The surface this binder covers lies on a 5'(3')-deoxyribonucleotidase from Pseudomonadota, where two helices and their neighboring loops form a nonpolar patch bordered by mostly acidic side chains and the end of the protein chain. The binder is a 69-residue miniprotein that lays two helices across it.

Target sequence: MLTVFIDMDDVLCDYSSKIKVHKQKNPDNAFPQSVPGFFRSLEPMDGALAAVELLRKNTNVEVYILTAPSTKNPLSYTEKRLWVEDKFGYEMTHNLIICSHKGLLKGDILIDDHASGRGQEFFEGKLIQFGNEEYPNWEAVLMSLPI

Starting binder: SERARERRQMRILRELLEAAERIMRENAAIIASGKFGSRETAQARSDLRIATMLAARLRRSLRERARRQ

Folding the sequences together gives this model.
Amino acid sequence: MLTVFIDMDDVLCDYSSKIKVHKQKNPDNAFPQSVPGFFRSLEPMDGALAAVELLRKNTNVEVYILTAPSTKNPLSYTEKRLWVEDKFGYEMTHNLIICSHKGLLKGDILIDDHASGRGQEFFEGKLIQFGNEEYPNWEAVLMSLPI
Amino acid sequence: SERARERRQMRILRELLEAAERIMRENAAIIASGKFGSRETAQARSDLRIATMLAARLRRSLRERARRQ
Repeated sequence: MLTVFIDMDDVLCDYSSKIKVHKQKNPDNAFPQSVPGFFRSLEPMDGALAAVELLRKNTNVEVYILTAPSTKNPLSYTEKRLWVEDKFGYEMTHNLIICSHKGLLKGDILIDDHASGRGQEFFEGKLIQFGNEEYPNWEAVLMSLPI
Repeated sequence: SERARERRQMRILRELLEAAERIMRENAAIIASGKFGSRETAQARSDLRIATMLAARLRRSLRERARRQ
């Protein structure tokens, strides 16, 4: 059984593009991620929906979503839960982990766009840094997995 | 037994291939329909590409395992 943790922001959902658009339209708001509906309305990253569906169909793989909340926005907890249900269905919400410290989790693989800052550097399994030169997209990530 | 584990692995790979092929058909239909917005169509193209890549890998793996039988 291979246990895979997948980050949300900029791995499954396009946080950075939404931030950029929001700041262009409302430059006086320094914290667009605190606006109600921000997290629930994020668009999926290219290939993310197919990648998660395919990983979940493999009975040798167990998939969890491991994401940090925006702790200054209490809606981020609920909206991330709703986003997961909206995109992957109710059953996937049982595998959602909202935690500010990625290094507390035990598993084989962490797919995250950051290598540090939220405890990623303490994760004892393999870190796949999403969006770097080695793993630029979901196609590259899936090709690297032992599936 | 070793044969039982191999049969189980072959079944898992075949089921995953079936899922990849379903994702390919669904997204190809979205693209061909012309009825979706540019964002939705671009997303369908990305999902199709991923499913196609995985299907090719799974077919190769199934062929290799069958030759060892």

Every structure and effect on binding described here is a model's prediction, presumably sensible but never measured. Each mutant is compared with the reference, the best design so far, which at first is the starting binder. Mutations are always in the binder.

What happens with R to H at position 57? This arginine, on the second helix, hydrogen bonds to the backbone of target L142, M143, L145 and I147.

Result: Predicted affinity is much lower, and the model cannot place the binder reliably. Histidine is probably too short to span the gap to the target's tail.

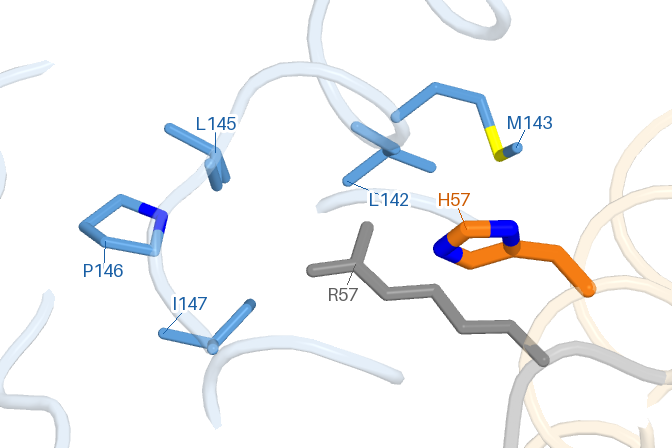
R to H at position 57 is shown near target L142, M143, L145 and I147, with the old side chain gray, the new one orange and target residues blue. Each close-up shows one of several predicted models, with close polar atoms joined by dashes; the text counts only contacts that most of the models share.

How about A to R at position 42, where the alanine makes no consistent contact with the target?

Result: The mutation is predicted to strengthen binding greatly, and this mutant becomes the reference. R42 lies against target D46 and forms a salt bridge with it. A long, positive side chain apparently reaches an acid that alanine cannot.

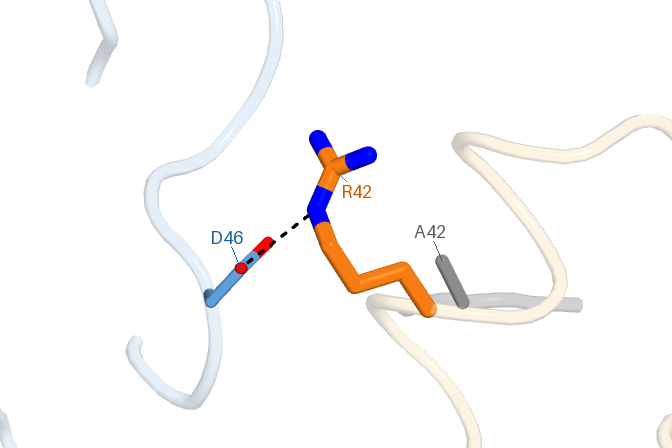
A to R at position 42 is shown with target D46.

What if R to I at position 22 comes with D to L at position 47? R22 forms a salt bridge with target E53, though it also sits near the positive target K57, and D47 rests on target A50.

Result: The pair is computed to be strongly unfavorable. The binder shifts, leaving I22 without a regular partner and L47 against target L49. Losing the salt bridge may contribute, but the two effects cannot be separated.

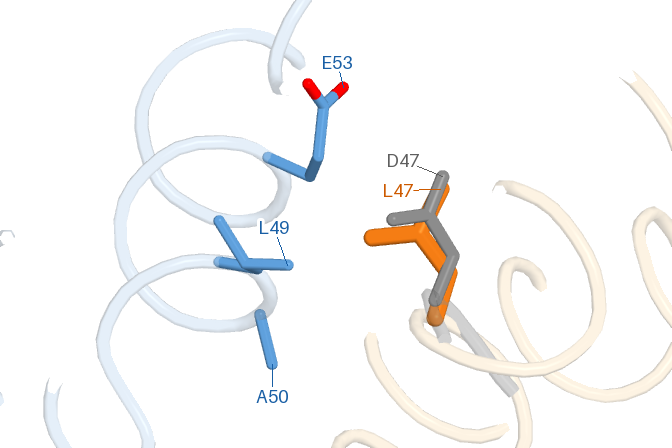
D to L at position 47 is shown near target L49, A50 and E53, with the binders superimposed.

What follows from Q to N at position 9 and I to K at position 23, both on the first helix? Q9 hydrogen bonds to target N60, while I23 leans on target E53 and L54.

Result: Predicted affinity is far lower, with no dependable binding arrangement. The shorter amide may miss its partner, or lysine may bring charge too close to the target's leucine.

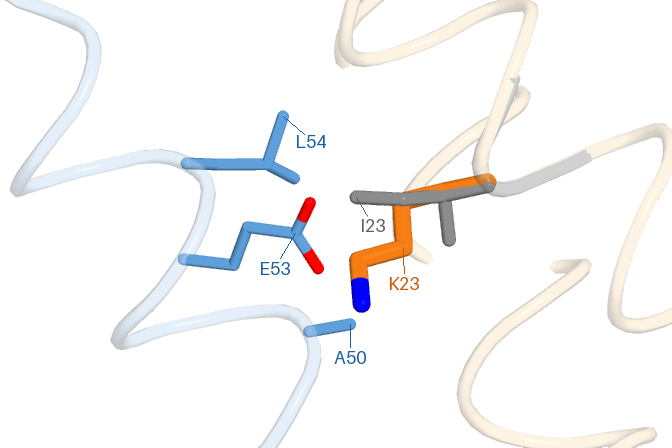
I to K at position 23 is overlaid on the reference pose beside target A50, E53 and L54.

How does the binder fare with R to Q at position 22 and M to W at position 53? R22 pairs with target E53, and M53 nestles against target E139, L142 and M143.

Result: These mutations are predicted to weaken binding sharply, and the binder's placement becomes uncertain. Glutamine cannot form a salt bridge, and rigid tryptophan may not fit where methionine bends. Either could be responsible.

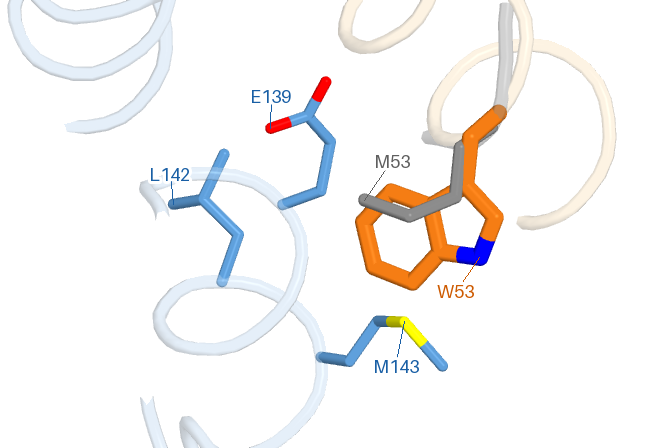
M to W at position 53 is shown with target E139, L142 and M143.

What does I to F at position 50 do? The isoleucine sits in the middle of the interface, against target G47, W138 and E139.

Result: It is computed to be highly unfavorable, and no convincing complex emerges. The aromatic ring probably needs more room than this spot offers.

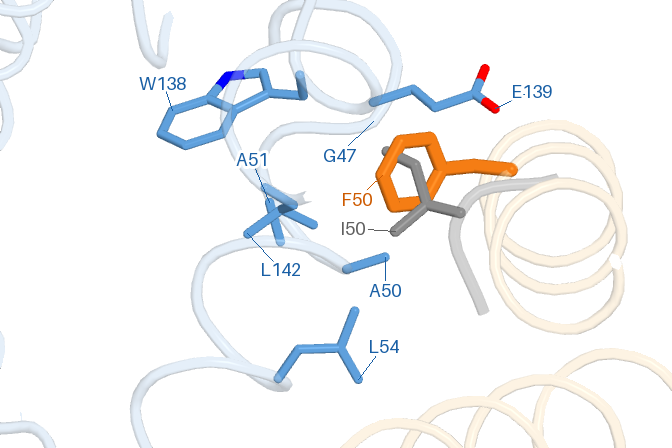
I to F at position 50 is shown among target G47, A50, W138 and E139.

And I to K at position 50, together with M to S at position 53? Both original residues touch target E139, with I50 also meeting target G47 and W138, and M53 target L142 and M143.

Result: Predicted affinity is lower. The binder moves so that K50 only grazes target N58 and N60, and S53 has no lasting contact. Polar replacements seem poorly suited to covering the nonpolar center.

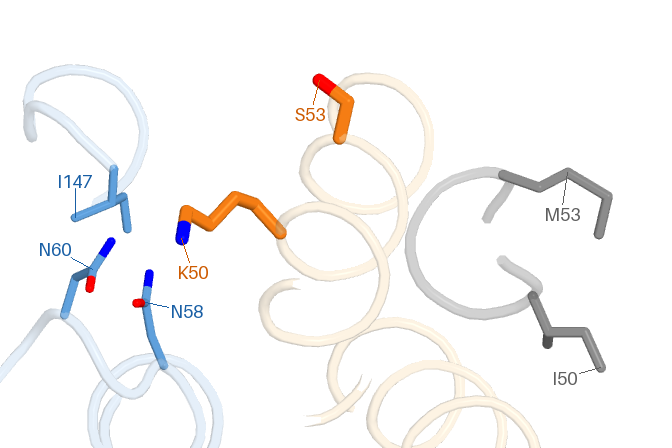
I to K at position 50 and M to S at position 53 appear on superimposed binders near target N58, N60 and I147.

What should we expect from R to N at position 49 plus A to R at position 51? R49 makes a salt bridge with target E139, and binder A51 just brushes target L54.

Result: The combination is predicted to weaken binding severely, leaving no trustworthy pose. The lost charge pair, crowding by the new arginine, or both could explain this.

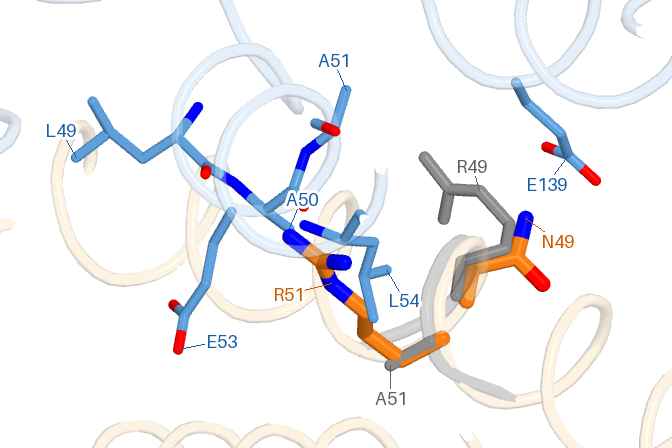
R to N at position 49 and A to R at position 51 are overlaid on the reference pose near target L54 and E139.

What about I to V at position 50, which removes one carbon from the side chain facing target G47, W138 and E139?

Result: Predicted affinity is higher, and V50 joins R42 in the reference. Valine touches target G47, A50 and E139. Binder S46 gains a hydrogen bond to the backbone of target G47, while binder Q43 loses its bond to the backbone of target P44. The smaller nonpolar residue may let the helix seat more comfortably.

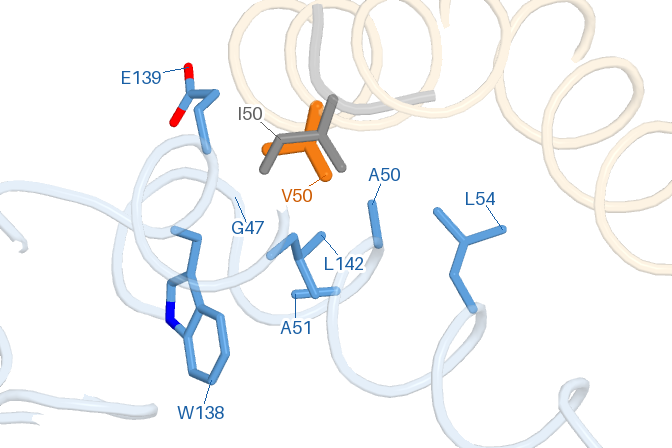
I to V at position 50 is shown among target G47, A50, W138 and E139.

How do A to G at position 19 and Q to M at position 43 play out? A19 lies against target K57, and Q43 against target P44.

Result: Together they are computed to be very unfavorable. M43 still meets the proline, but G19 only skims target L54 and K57, and binder S46 loses its hydrogen bond. Glycine may cost both packing and helix stability, though it is not tested alone.

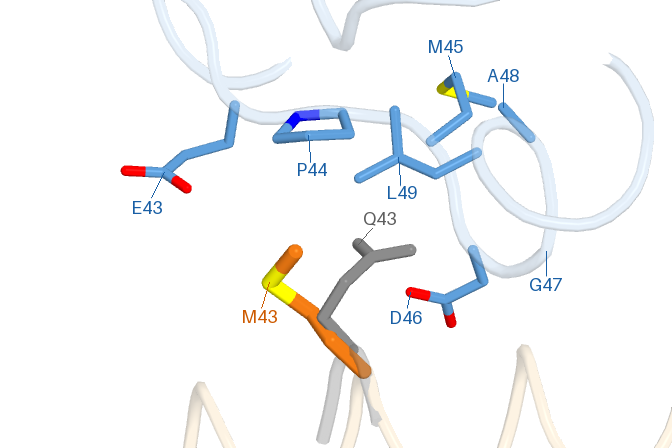
Q to M at position 43 is shown beside target E43 through L49.

What comes of D to I at position 47? In the current reference, the aspartate touches target A50 and hydrogen bonds to its backbone.

Result: Predicted affinity is about the same, so D47 stays. The binder adopts another pose, with I47 against target L49. The nonpolar contact may offset the lost hydrogen bond.

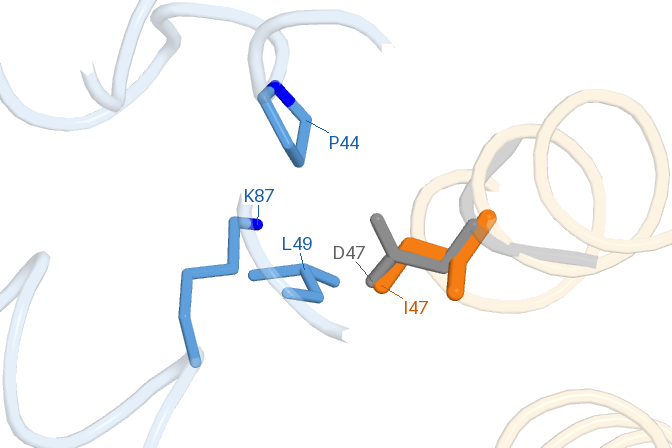
D to I at position 47 appears on superimposed binders near target P44, L49 and K87.

What is the effect of S to R at position 46? The serine contacts target D46 and bonds to the backbone of target G47.

Result: The mutation is computed to be roughly neutral and is not kept. The binder repositions, and R46 forms a salt bridge with target E43, apparently trading one polar interaction for another of similar worth.

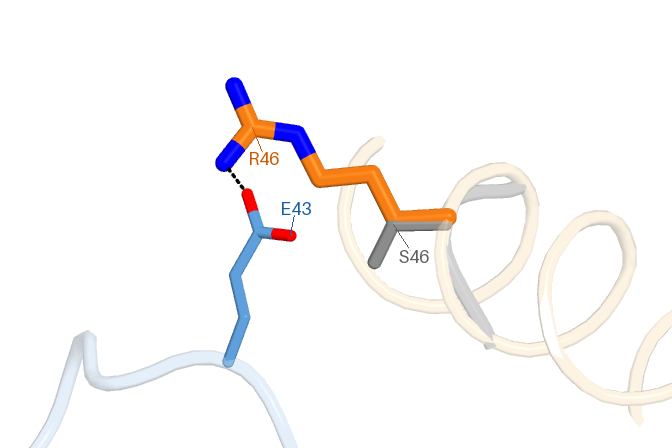
S to R at position 46 is shown with target E43, the binders superimposed.

What happens when I to S at position 23 accompanies V to K at position 50? I23 covers target E53 and L54, and V50 fits against target G47, A50 and E139.

Result: This pair is predicted to weaken binding. In an altered pose, S23 has no stable partner, while K50 lies along target E43 and P44, pairing with the glutamate. That salt bridge seems not to repay the lost nonpolar packing.

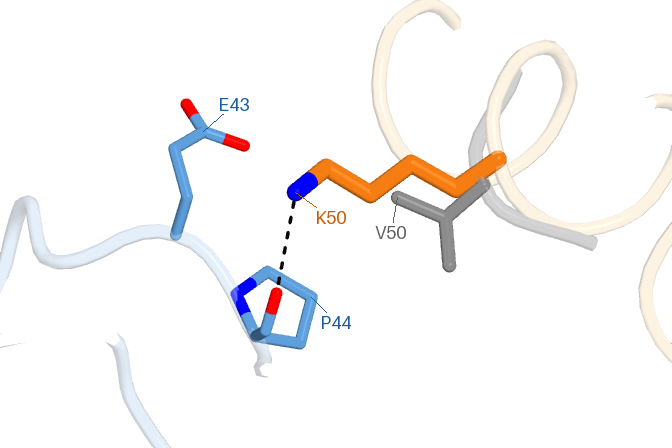
V to K at position 50 appears on superimposed binders with target E43 and P44.

What about L to M at position 16 and L to M at position 54? Binder L16 touches target L54, K57 and N58, and binder L54 faces the target's own L54.

Result: The pair is computed to be favorable, and both methionines enter the reference. M16 contacts target K57 and N58, while M54 reaches target L142 as well as L54. Binder I12 now meets target N58, and binder I23 target A50. Flexible, unbranched side chains may let both helices fit better, although neither mutation can be credited alone.

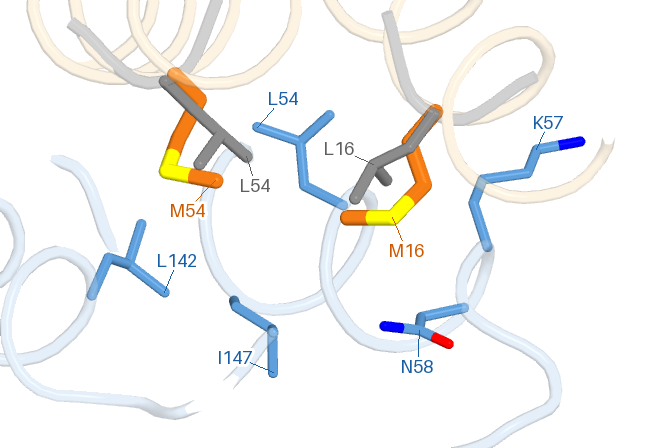
L to M at positions 16 and 54 is shown with target L54, K57, N58, L142 and I147.

How does D to N at position 47 compare? It removes the charge from a residue that touches target A50 and bonds to its backbone.

Result: Predicted affinity is essentially unchanged, and the reference stands. N47 keeps both interactions, suggesting that the charge is dispensable.

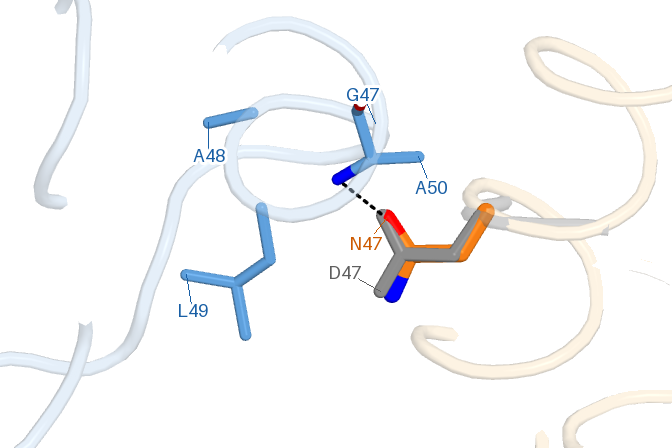
D to N at position 47 is shown beside target G47 through A50.

What do R to H at position 42 and R to Y at position 57 do together? R42 pairs with target D46, while R57 bonds to the backbone of the target's tail and rests on I147 there.

Result: The computed effect is about neutral, and neither is adopted. H42 touches and hydrogen bonds to target D46. Y57 lies on target M143 and bonds to the backbone of target I147. Each seems to offer a workable substitute for arginine's contacts.

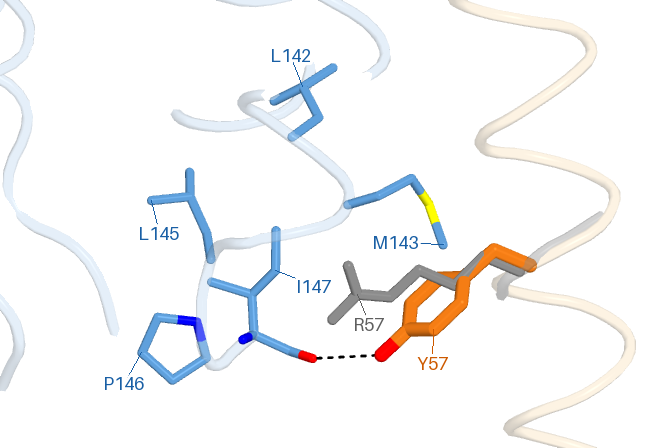
R to Y at position 57 is shown with target L142, M143, L145 and I147.

And R to Y at position 57 alone, replacing the arginine that bonds to the backbone of target L142, M143, L145 and I147?

Result: Again predicted affinity hardly moves, and R57 remains. Tyrosine makes the same contacts with target M143 and I147. Its longer reach may explain the contrast with histidine, though that mutant comes from an earlier reference.

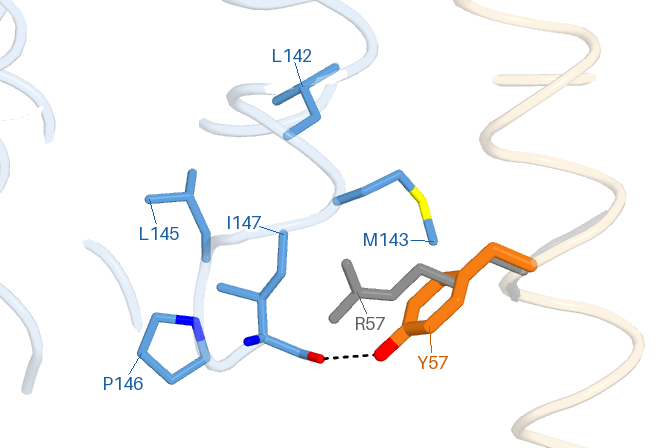
R to Y at position 57 is shown beside target M143, P146 and I147.

What of Q to T at position 43, where glutamine rests against target P44?

Result: Binding is predicted to stay much the same, and Q43 is retained. T43 makes only glancing contact with target P44 and L49, so close packing here probably contributes little.

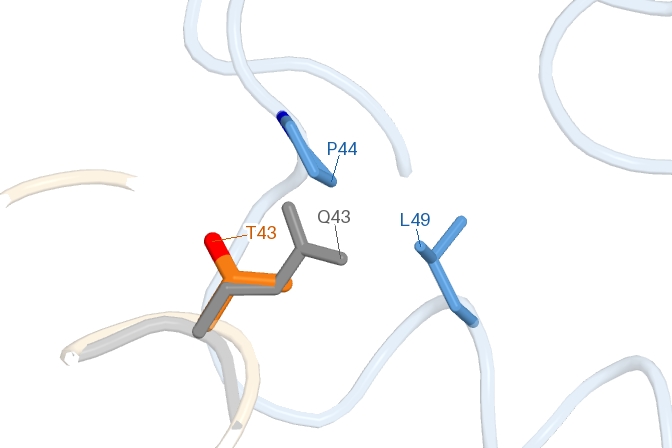
Q to T at position 43 is shown with target P44 and L49.

How about Q to S at position 43, putting a still smaller residue where glutamine meets target P44?

Result: This too is computed to be about neutral, leaving the reference in place. S43 has no persistent target contact, which supports the idea that this position is peripheral.

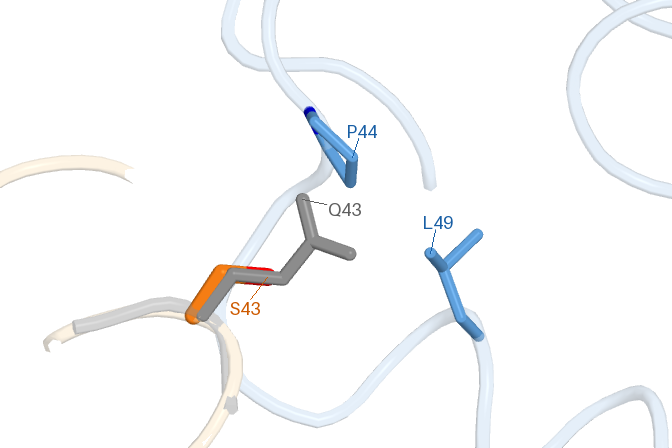
Q to S at position 43 is shown with target P44 and L49.

The best design overall carries A to R at position 42, I to V at position 50, and L to M at positions 16 and 54. Its predicted affinity is far higher than the starting binder's, and its interface is modelled with confidence.

Final binder: SERARERRQMRILREMLEAAERIMRENAAIIASGKFGSRETRQARSDLRVATMMAARLRRSLRERARRQ

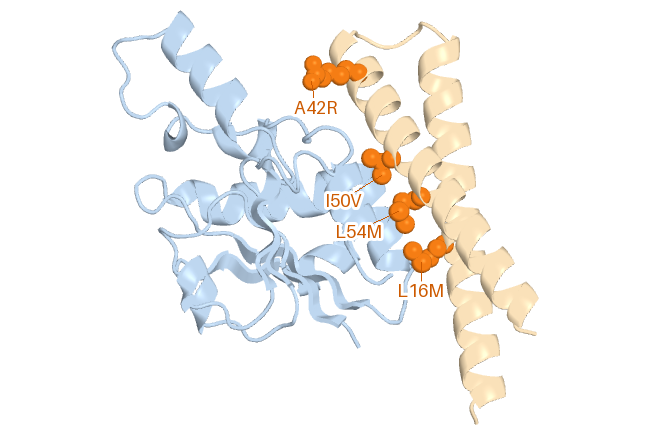
The whole final complex shows the target in pale blue and the binder in pale orange, with side chains that differ from the start as orange spheres.

So what does this target want from a binder? The predictions favor a closely fitted nonpolar center. Binder position 50 does best with valine, ahead of isoleucine and well ahead of phenylalanine, and both mutants with lysine there fare worse. Around it, the favored design has methionines at 16, 53 and 54, isoleucine at 23 and alanines at 19 and 51, although the evidence for these comes from paired mutations.

At the acidic rim, the predictions favor long, positive side chains. Binder R42 facing target D46 is the clearest case, with a hydrogen-bonding histidine apparently tolerated, and binder R22, R39 and R49 pair with target E53, E43 and E139, respectively. Position 57 seems to need a hydrogen bond donor that reaches the backbone of the target's tail, as arginine and tyrosine do. Serine at 46 and aspartate or asparagine at 47 preserve the modelled pose, while position 43 accepts small polar residues.

The predictions argue against bulky rings or charges in the center, and, less directly, against putting glycine in the first helix or giving up the salt bridges at the rim.